Sequence edits in a minibinder against an ArsR family regulator

The target is an ArsR family transcriptional regulator from Bacillales.

Target sequence: MKIPYHPPIESVSFTKVLQALSEPNRVKIIRCLDESGENNCTTYTLRLMLPKSTVSHHIKVLREAGLIQAKIVGKEHFYSLRREEINEKFPGLLDTVIGIEEEDI

Starting binder sequence: NPSGKASDYSEAQQIEHAEIAYREMRKMSVSRIEEIRDRMKAAGPENMFFVQAFEKVIELKKKGEFSRESVIQAYLSVQ

Predicted starting complex, target first:
Amino acid sequence: MKIPYHPPIESVSFTKVLQALSEPNRVKIIRCLDESGENNCTTYTLRLMLPKSTVSHHIKVLREAGLIQAKIVGKEHFYSLRREEINEKFPGLLDTVIGIEEEDI
Amino acid sequence: NPSGKASDYSEAQQIEHAEIAYREMRKMSVSRIEEIRDRMKAAGPENMFFVQAFEKVIELKKKGEFSRESVIQAYLSVQ
Repeated sequence: MKIPYHPPIESVSFTKVLQALSEPNRVKIIRCLDESGENNCTTYTLRLMLPKSTVSHHIKVLREAGLIQAKIVGKEHFYSLRREEINEKFPGLLDTVIGIEEEDI
Repeated sequence: NPSGKASDYSEAQQIEHAEIAYREMRKMSVSRIEEIRDRMKAAGPENMFFVQAFEKVIELKKKGEFSRESVIQAYLSVQ
């Protein structure tokens, strides 16, 4: 198992998090991870109807902002929310993102 | 660098992909699916599995044969 880089929680910036969430597809990825837990890139290609490289870019932005973490098991990349750490540092943030009406995204 | 081929995915993954595609595409026009297929093709060869699967589903919708089972069979037939 390999764990790609994500920033330590103490270095996670609120404004960089907001910047990462300013794109509709990245909000949709966060909401999908909340609903399904752990998931891979190919699922988002189909759920968002986007090319794989576009999905990979969005995943990278979310991971570098500190919102998600990745695990590599064999050839598969799995993503999950850093829920406990983000909830502690920014109370209510993830709940707001998850609770937004789809038409307001 | 993924190859963009069906060999990138197990049979179980292909069925999972087909079920997601069915749910998303049942609400879409043929022309909308064709636009997405073209965008994926233009984005590079790593998307060729999806391009080939979408071609098969487009034909199913044109023929009025679009169903969960036919989409699964279409995905499993991609080389």

The structures and the effect of every edit are computed predictions, not measurements.

The first mutant, Arg23→Tyr + Asn47→Tyr, is predicted to diminish binding sharply relative to the starting design, which is the reference until a mutant improves on it. In the reference, Asn47 in binder helix 3 rests against target Pro51 and hydrogen-bonds to the backbone of target Lys52, while Arg23 in helix 1 has no stable contact. The mutant cannot be placed reliably on the target. Losing the backbone bond is a plausible cause, though the two edits are not separated.

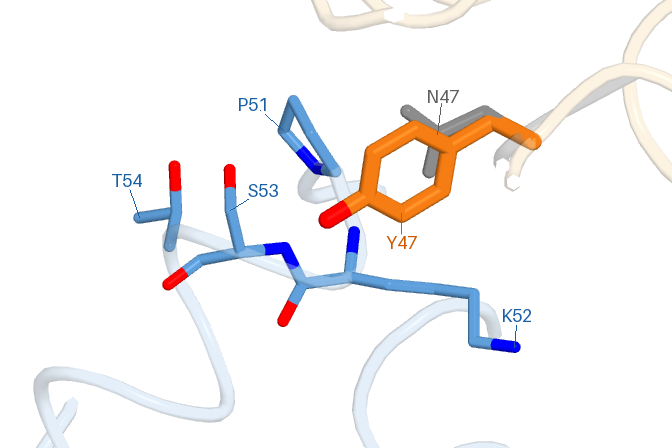
Asn47→Tyr, overlaid on the reference pose, with the old side chain in gray, the new one in orange and target Pro51, Lys52, Ser53 and Thr54 in blue. The close-ups each come from a single predicted structure, whose polar contacts are dashed; the description keeps to bonds found in a majority of the models.

With Phe50→Leu in binder helix 3, predicted binding is reduced. The phenylalanine ring spans target Thr42, Thr45, Leu46 and Lys52, whereas leucine reaches only Leu46. Both side chains are hydrophobic, so the position appears to need the breadth of the ring as well.

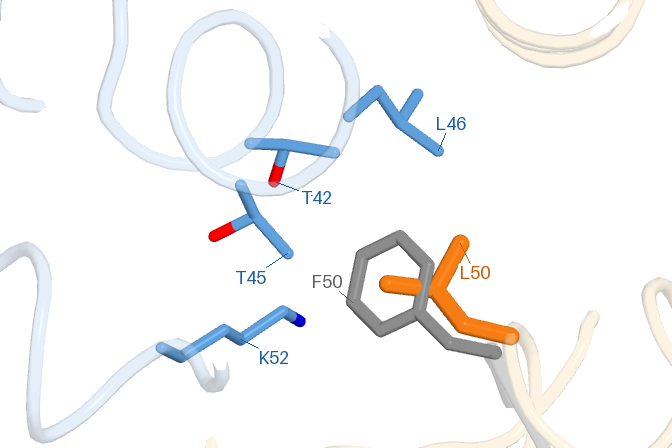
Phe50→Leu with target Thr42, Thr45, Leu46 and Lys52.

Ala21→Trp in binder helix 1 is computed to be unfavorable. Alanine only grazes target Leu46, and tryptophan lies against both Leu46 and Met49, but binder Phe54 loses its own contact with Leu46. The bulky indole may be displacing packing that already works well.

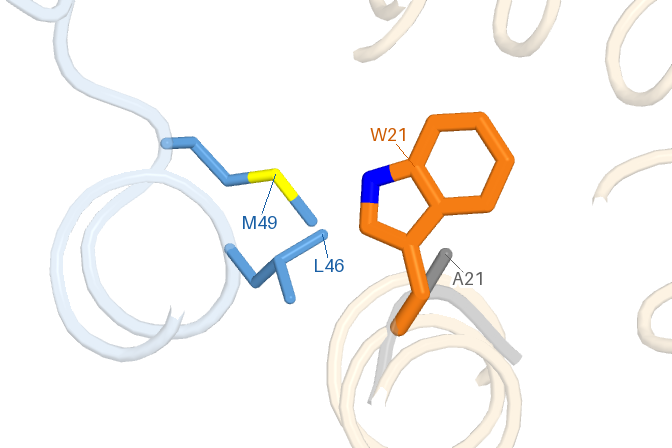
Ala21→Trp with target Leu46 and Met49.

Gln52→Glu in binder helix 3 leaves predicted binding essentially unchanged, and the edit is not kept. Neither side chain engages the target consistently. A hydrogen bond appears from the backbone of binder Asn1 to target Lys52, and binder Ile20 meets target Thr43, without evident benefit.

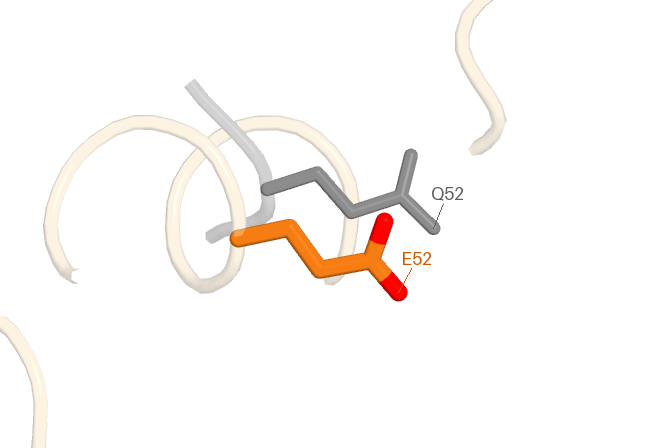
Gln52→Glu, with no target residue near enough to draw.

For Ile20→Val + Met40→Ile, computed binding goes down. In the reference, Ile20 in binder helix 1 sits against target Leu46 and Arg47, and Met40 in binder helix 2 against target Met49 and Pro51. Both replacements stay hydrophobic but have less reach, which could loosen either patch. The mutant's placement is too uncertain to show new contacts, and neither edit can be singled out.

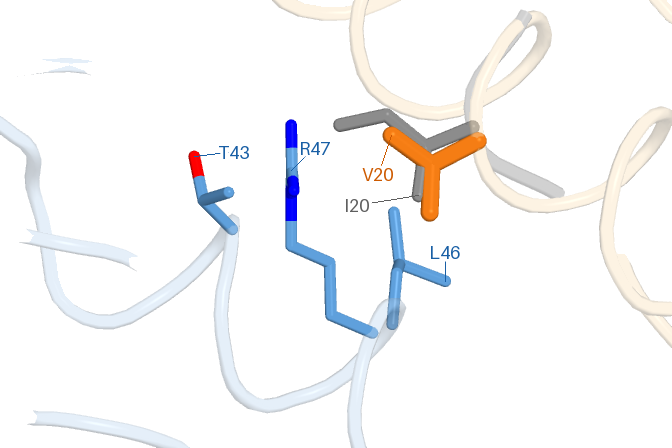
Ile20→Val, overlaid on the reference pose, with target Thr43, Leu46 and Arg47.

Gln13→Lys + Ile36→Phe is computed to be highly unfavorable. Gln13 in binder helix 1 originally hydrogen-bonds to target Glu76, and Ile36 in binder helix 2 touches target Met49. No dependable binding arrangement emerges for the mutant. A rigid ring might crowd the space around Met49, but the lysine could also contribute.

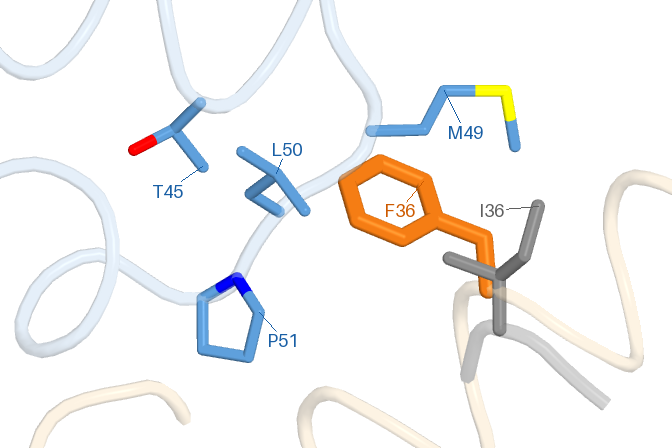
Ile36→Phe with target Thr45, Met49, Leu50 and Pro51.

Ala18→Gly in binder helix 1 is predicted to boost binding, and this mutant becomes the reference. Neither residue has a lasting contact with the target, although binder Arg39 gains a hydrogen bond to the backbone of target Met49. Removing the methyl group may let the helices settle differently, but the contacts offer no direct explanation.

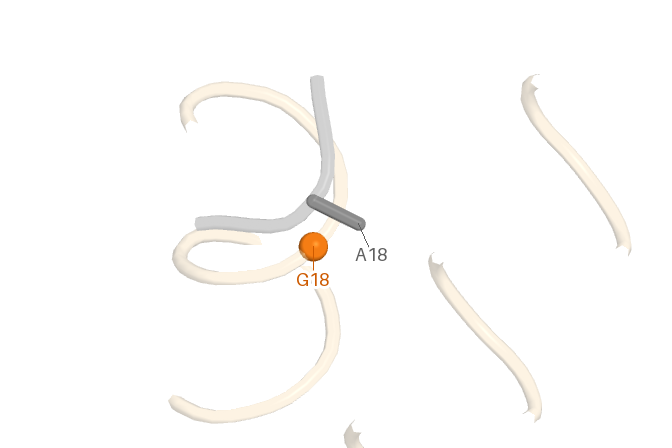
Ala18→Gly, with no target residue close enough to show.

After Ser3→Pro, in the binder's N-terminal loop, predicted binding is about the same, so serine stays. The position makes no regular contact with the target in either form. Binder Arg23 is no longer close to the similarly charged target Arg47, but that brings no clear gain.

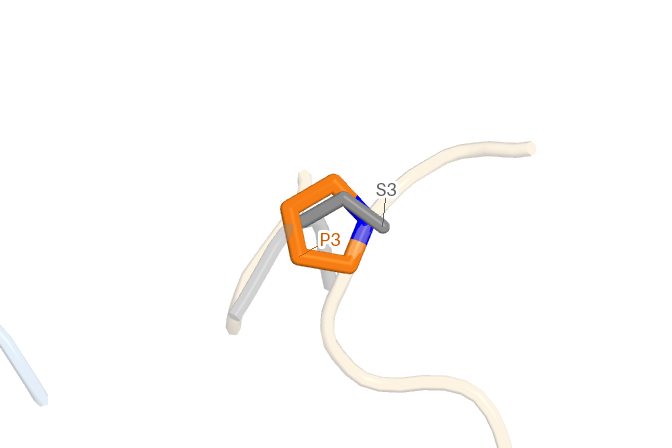
Ser3→Pro, with no target residue within drawing range.

With Arg39→Ile + Tyr75→Phe, computed binding goes up, and both edits join the reference. In binder helix 2, position 39 trades its hydrogen bond to the target Met49 backbone for packing against target Pro51. In helix 4, Phe75 settles against target Leu46, which tyrosine only brushes. Nearby, binder His17 switches from packing against target Thr42 to hydrogen-bonding with it, and binder Phe50 loses touch with that threonine. Both edits put nonpolar surface against nonpolar target residues, a likely source of the gain, though their separate shares are unknown.

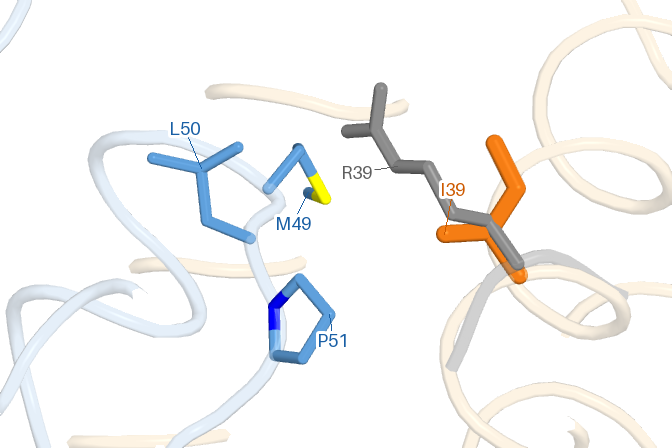
Arg39→Ile with target Met49, Leu50 and Pro51.

Met40→Gln in binder helix 2 greatly reduces predicted binding. In the current reference, methionine nestles among target Thr45, Met49 and Leu50. Glutamine instead hydrogen-bonds to the backbone of target Leu50 and Lys52 and touches Pro51, and the binder shifts. Binder Ile20 now meets target Asn40 and Thr42, and binder Arg23 bonds to target Thr43, but binder Tyr9 loses target Thr42 and Lys52, and binder Gln13 loses target Glu76. A polar amide seems a poor substitute in this hydrophobic spot, even when it finds hydrogen-bond partners.

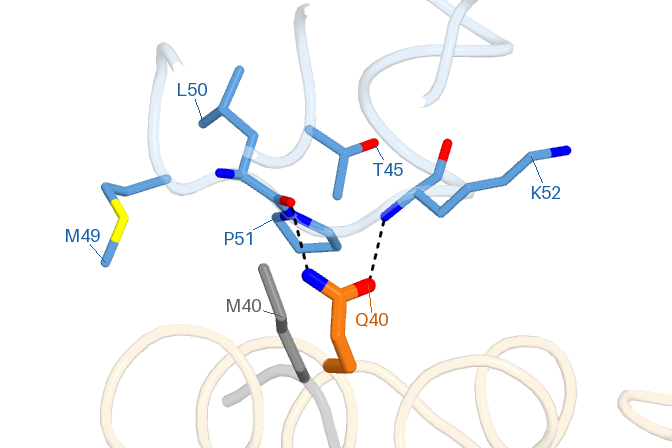
Met40→Gln with target Thr45, Met49, Leu50, Pro51 and Lys52.

His17→Phe in binder helix 1 improves predicted binding and is carried forward. Histidine hydrogen-bonds to target Thr42 and touches Leu46, while phenylalanine covers Thr42, Thr43 and Leu46. Binder Glu16 also comes against target Thr43, although the bond from binder Gln13 to target Glu76 disappears. Threonine has a methyl group as well as a hydroxyl, which may explain why this patch suits a nonpolar ring.

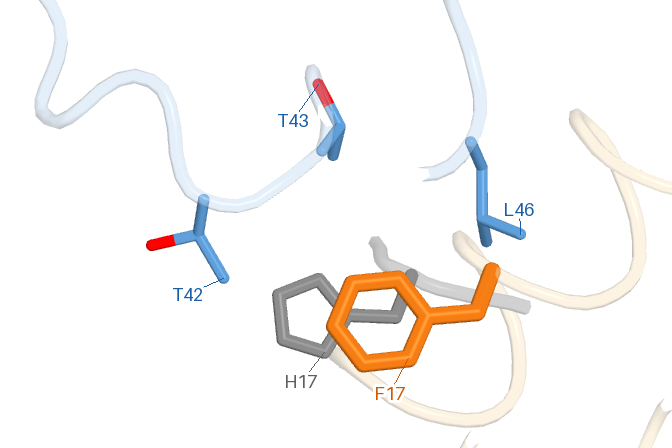
His17→Phe with target Thr42, Thr43 and Leu46.

Ile20→Asn, a turn further along the same helix, is predicted to diminish binding severely. Isoleucine lies across target Thr43, Leu46 and Arg47, and asparagine retains only Arg47. The loss spreads: binder Glu16 and Phe17 part from target Thr43, and binder Met40 from target Thr45. A hydrophobic side chain here apparently helps seat its neighbors as well as covering Leu46.

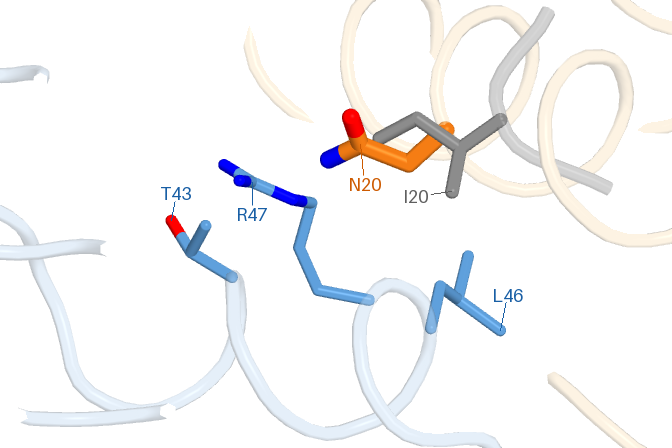
Ile20→Asn with target Thr43, Leu46 and Arg47.

With Asn47→Phe in binder helix 3, computed binding goes down steeply. Asparagine fits against target Pro51 and bonds to the Lys52 backbone, a bond that a phenyl ring cannot make. The mutant has no trustworthy position on the target, as with the earlier pair containing Asn47→Tyr. Here the edit stands alone, which strengthens the inference that the site suits a small polar side chain better than an aromatic one.

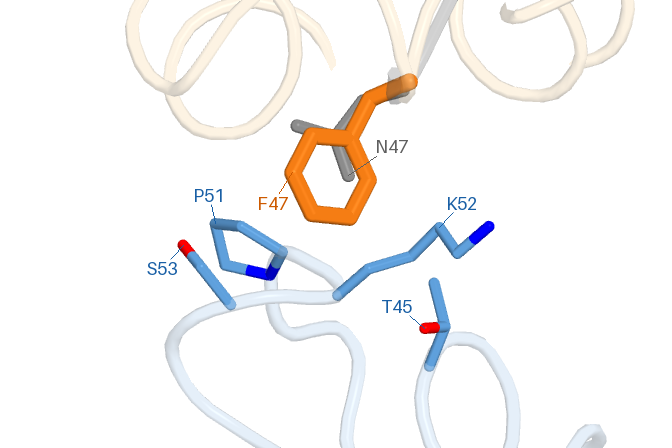
Asn47→Phe, overlaid on the reference pose, with target Thr45, Pro51, Lys52 and Ser53.

Glu46→Gln + Phe50→Ala, both in binder helix 3, is computed to be strongly unfavorable. Glutamine keeps the glutamate's packing against target Lys52 and adds a bond to it through its own backbone, but alanine gives up the ring's contacts with target Thr45, Leu46 and Lys52. Binder Glu16, Phe17 and Ile20 all lose target Thr43. New contacts from binder Tyr9 to target Thr42 and binder Glu24 to target Arg47 do not compensate. Given the result for Phe50→Leu, the missing ring probably matters, though removing a negative charge beside Lys52 may also cost something.

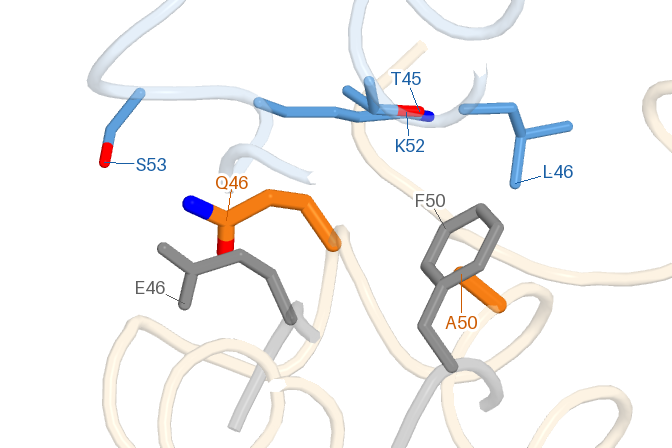
Glu46→Gln + Phe50→Ala with target Thr45, Leu46, Lys52 and Ser53.

For Glu16→Lys in binder helix 1, predicted binding is reduced. Glutamate touches target Thr43 and forms a salt bridge with target Arg47. Lysine does neither and puts a positive charge beside the arginine. Exchanging attraction for repulsion likely explains the drop, despite binder Phe50 regaining target Thr42.

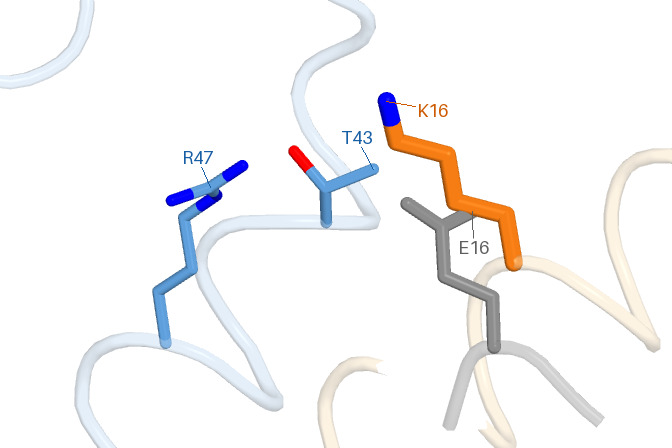
Glu16→Lys with target Thr43 and Arg47.

Phe75→Leu in binder helix 4 is predicted to diminish binding. The ring reaches target Leu46, whereas leucine makes no persistent contact. Binder Glu16 also loses its packing with target Thr43, and binder Ile39 with target Pro51. As at binder position 50, leucine seems too small to stand in for phenylalanine.

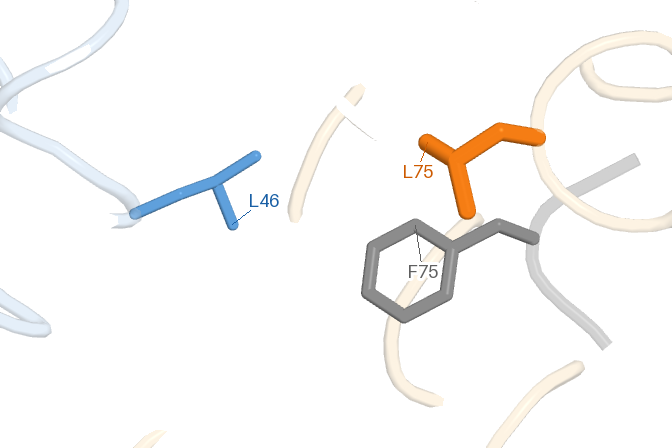
Phe75→Leu with target Leu46.

The best design overall carries Ala18→Gly + Arg39→Ile + Tyr75→Phe + His17→Phe. Its predicted binding is greatly improved over the start, and its interface is modelled with confidence.

Final binder sequence: NPSGKASDYSEAQQIEFGEIAYREMRKMSVSRIEEIRDIMKAAGPENMFFVQAFEKVIELKKKGEFSRESVIQAFLSVQ

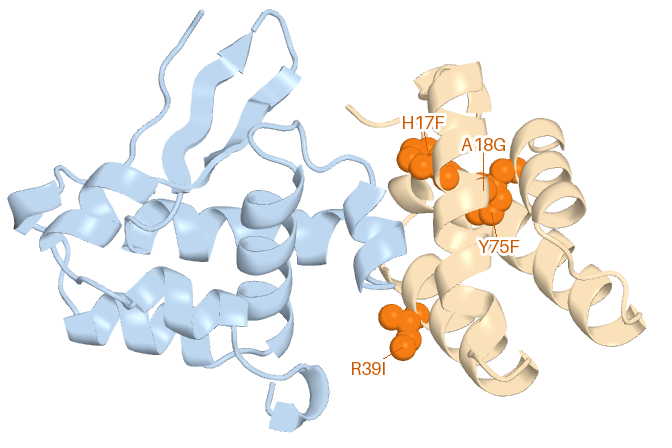
The final complex, with the target in pale blue, the binder in pale orange and the side chains that differ from the start as orange spheres.

Against this target, the predictions favor close hydrophobic cover of Leu46, Met49, Pro51 and the nearby threonines. Binder Phe17, Ile20, Phe50, Phe54 and Phe75 surround target Leu46, with phenylalanine the preferred residue among those tried at 17, 50 and 75, and isoleucine at 20. Binder Ile36, Ile39 and Met40 provide aliphatic packing along the target loop from Met49 to Pro51. The polar residues with the clearest support are binder Asn47, whose small amide bonds to the target Lys52 backbone, and Glu16, whose negative charge faces target Arg47. Glycine is favored at binder position 18 for reasons that remain unclear.

The predictions argue against polar amides at binder positions 20 and 40, smaller side chains at 50 and 75, an aromatic ring at 47, tryptophan at 21 and a positive charge at 16. They also suggest that a new contact or hydrogen bond is of little use when it disturbs the packing around it.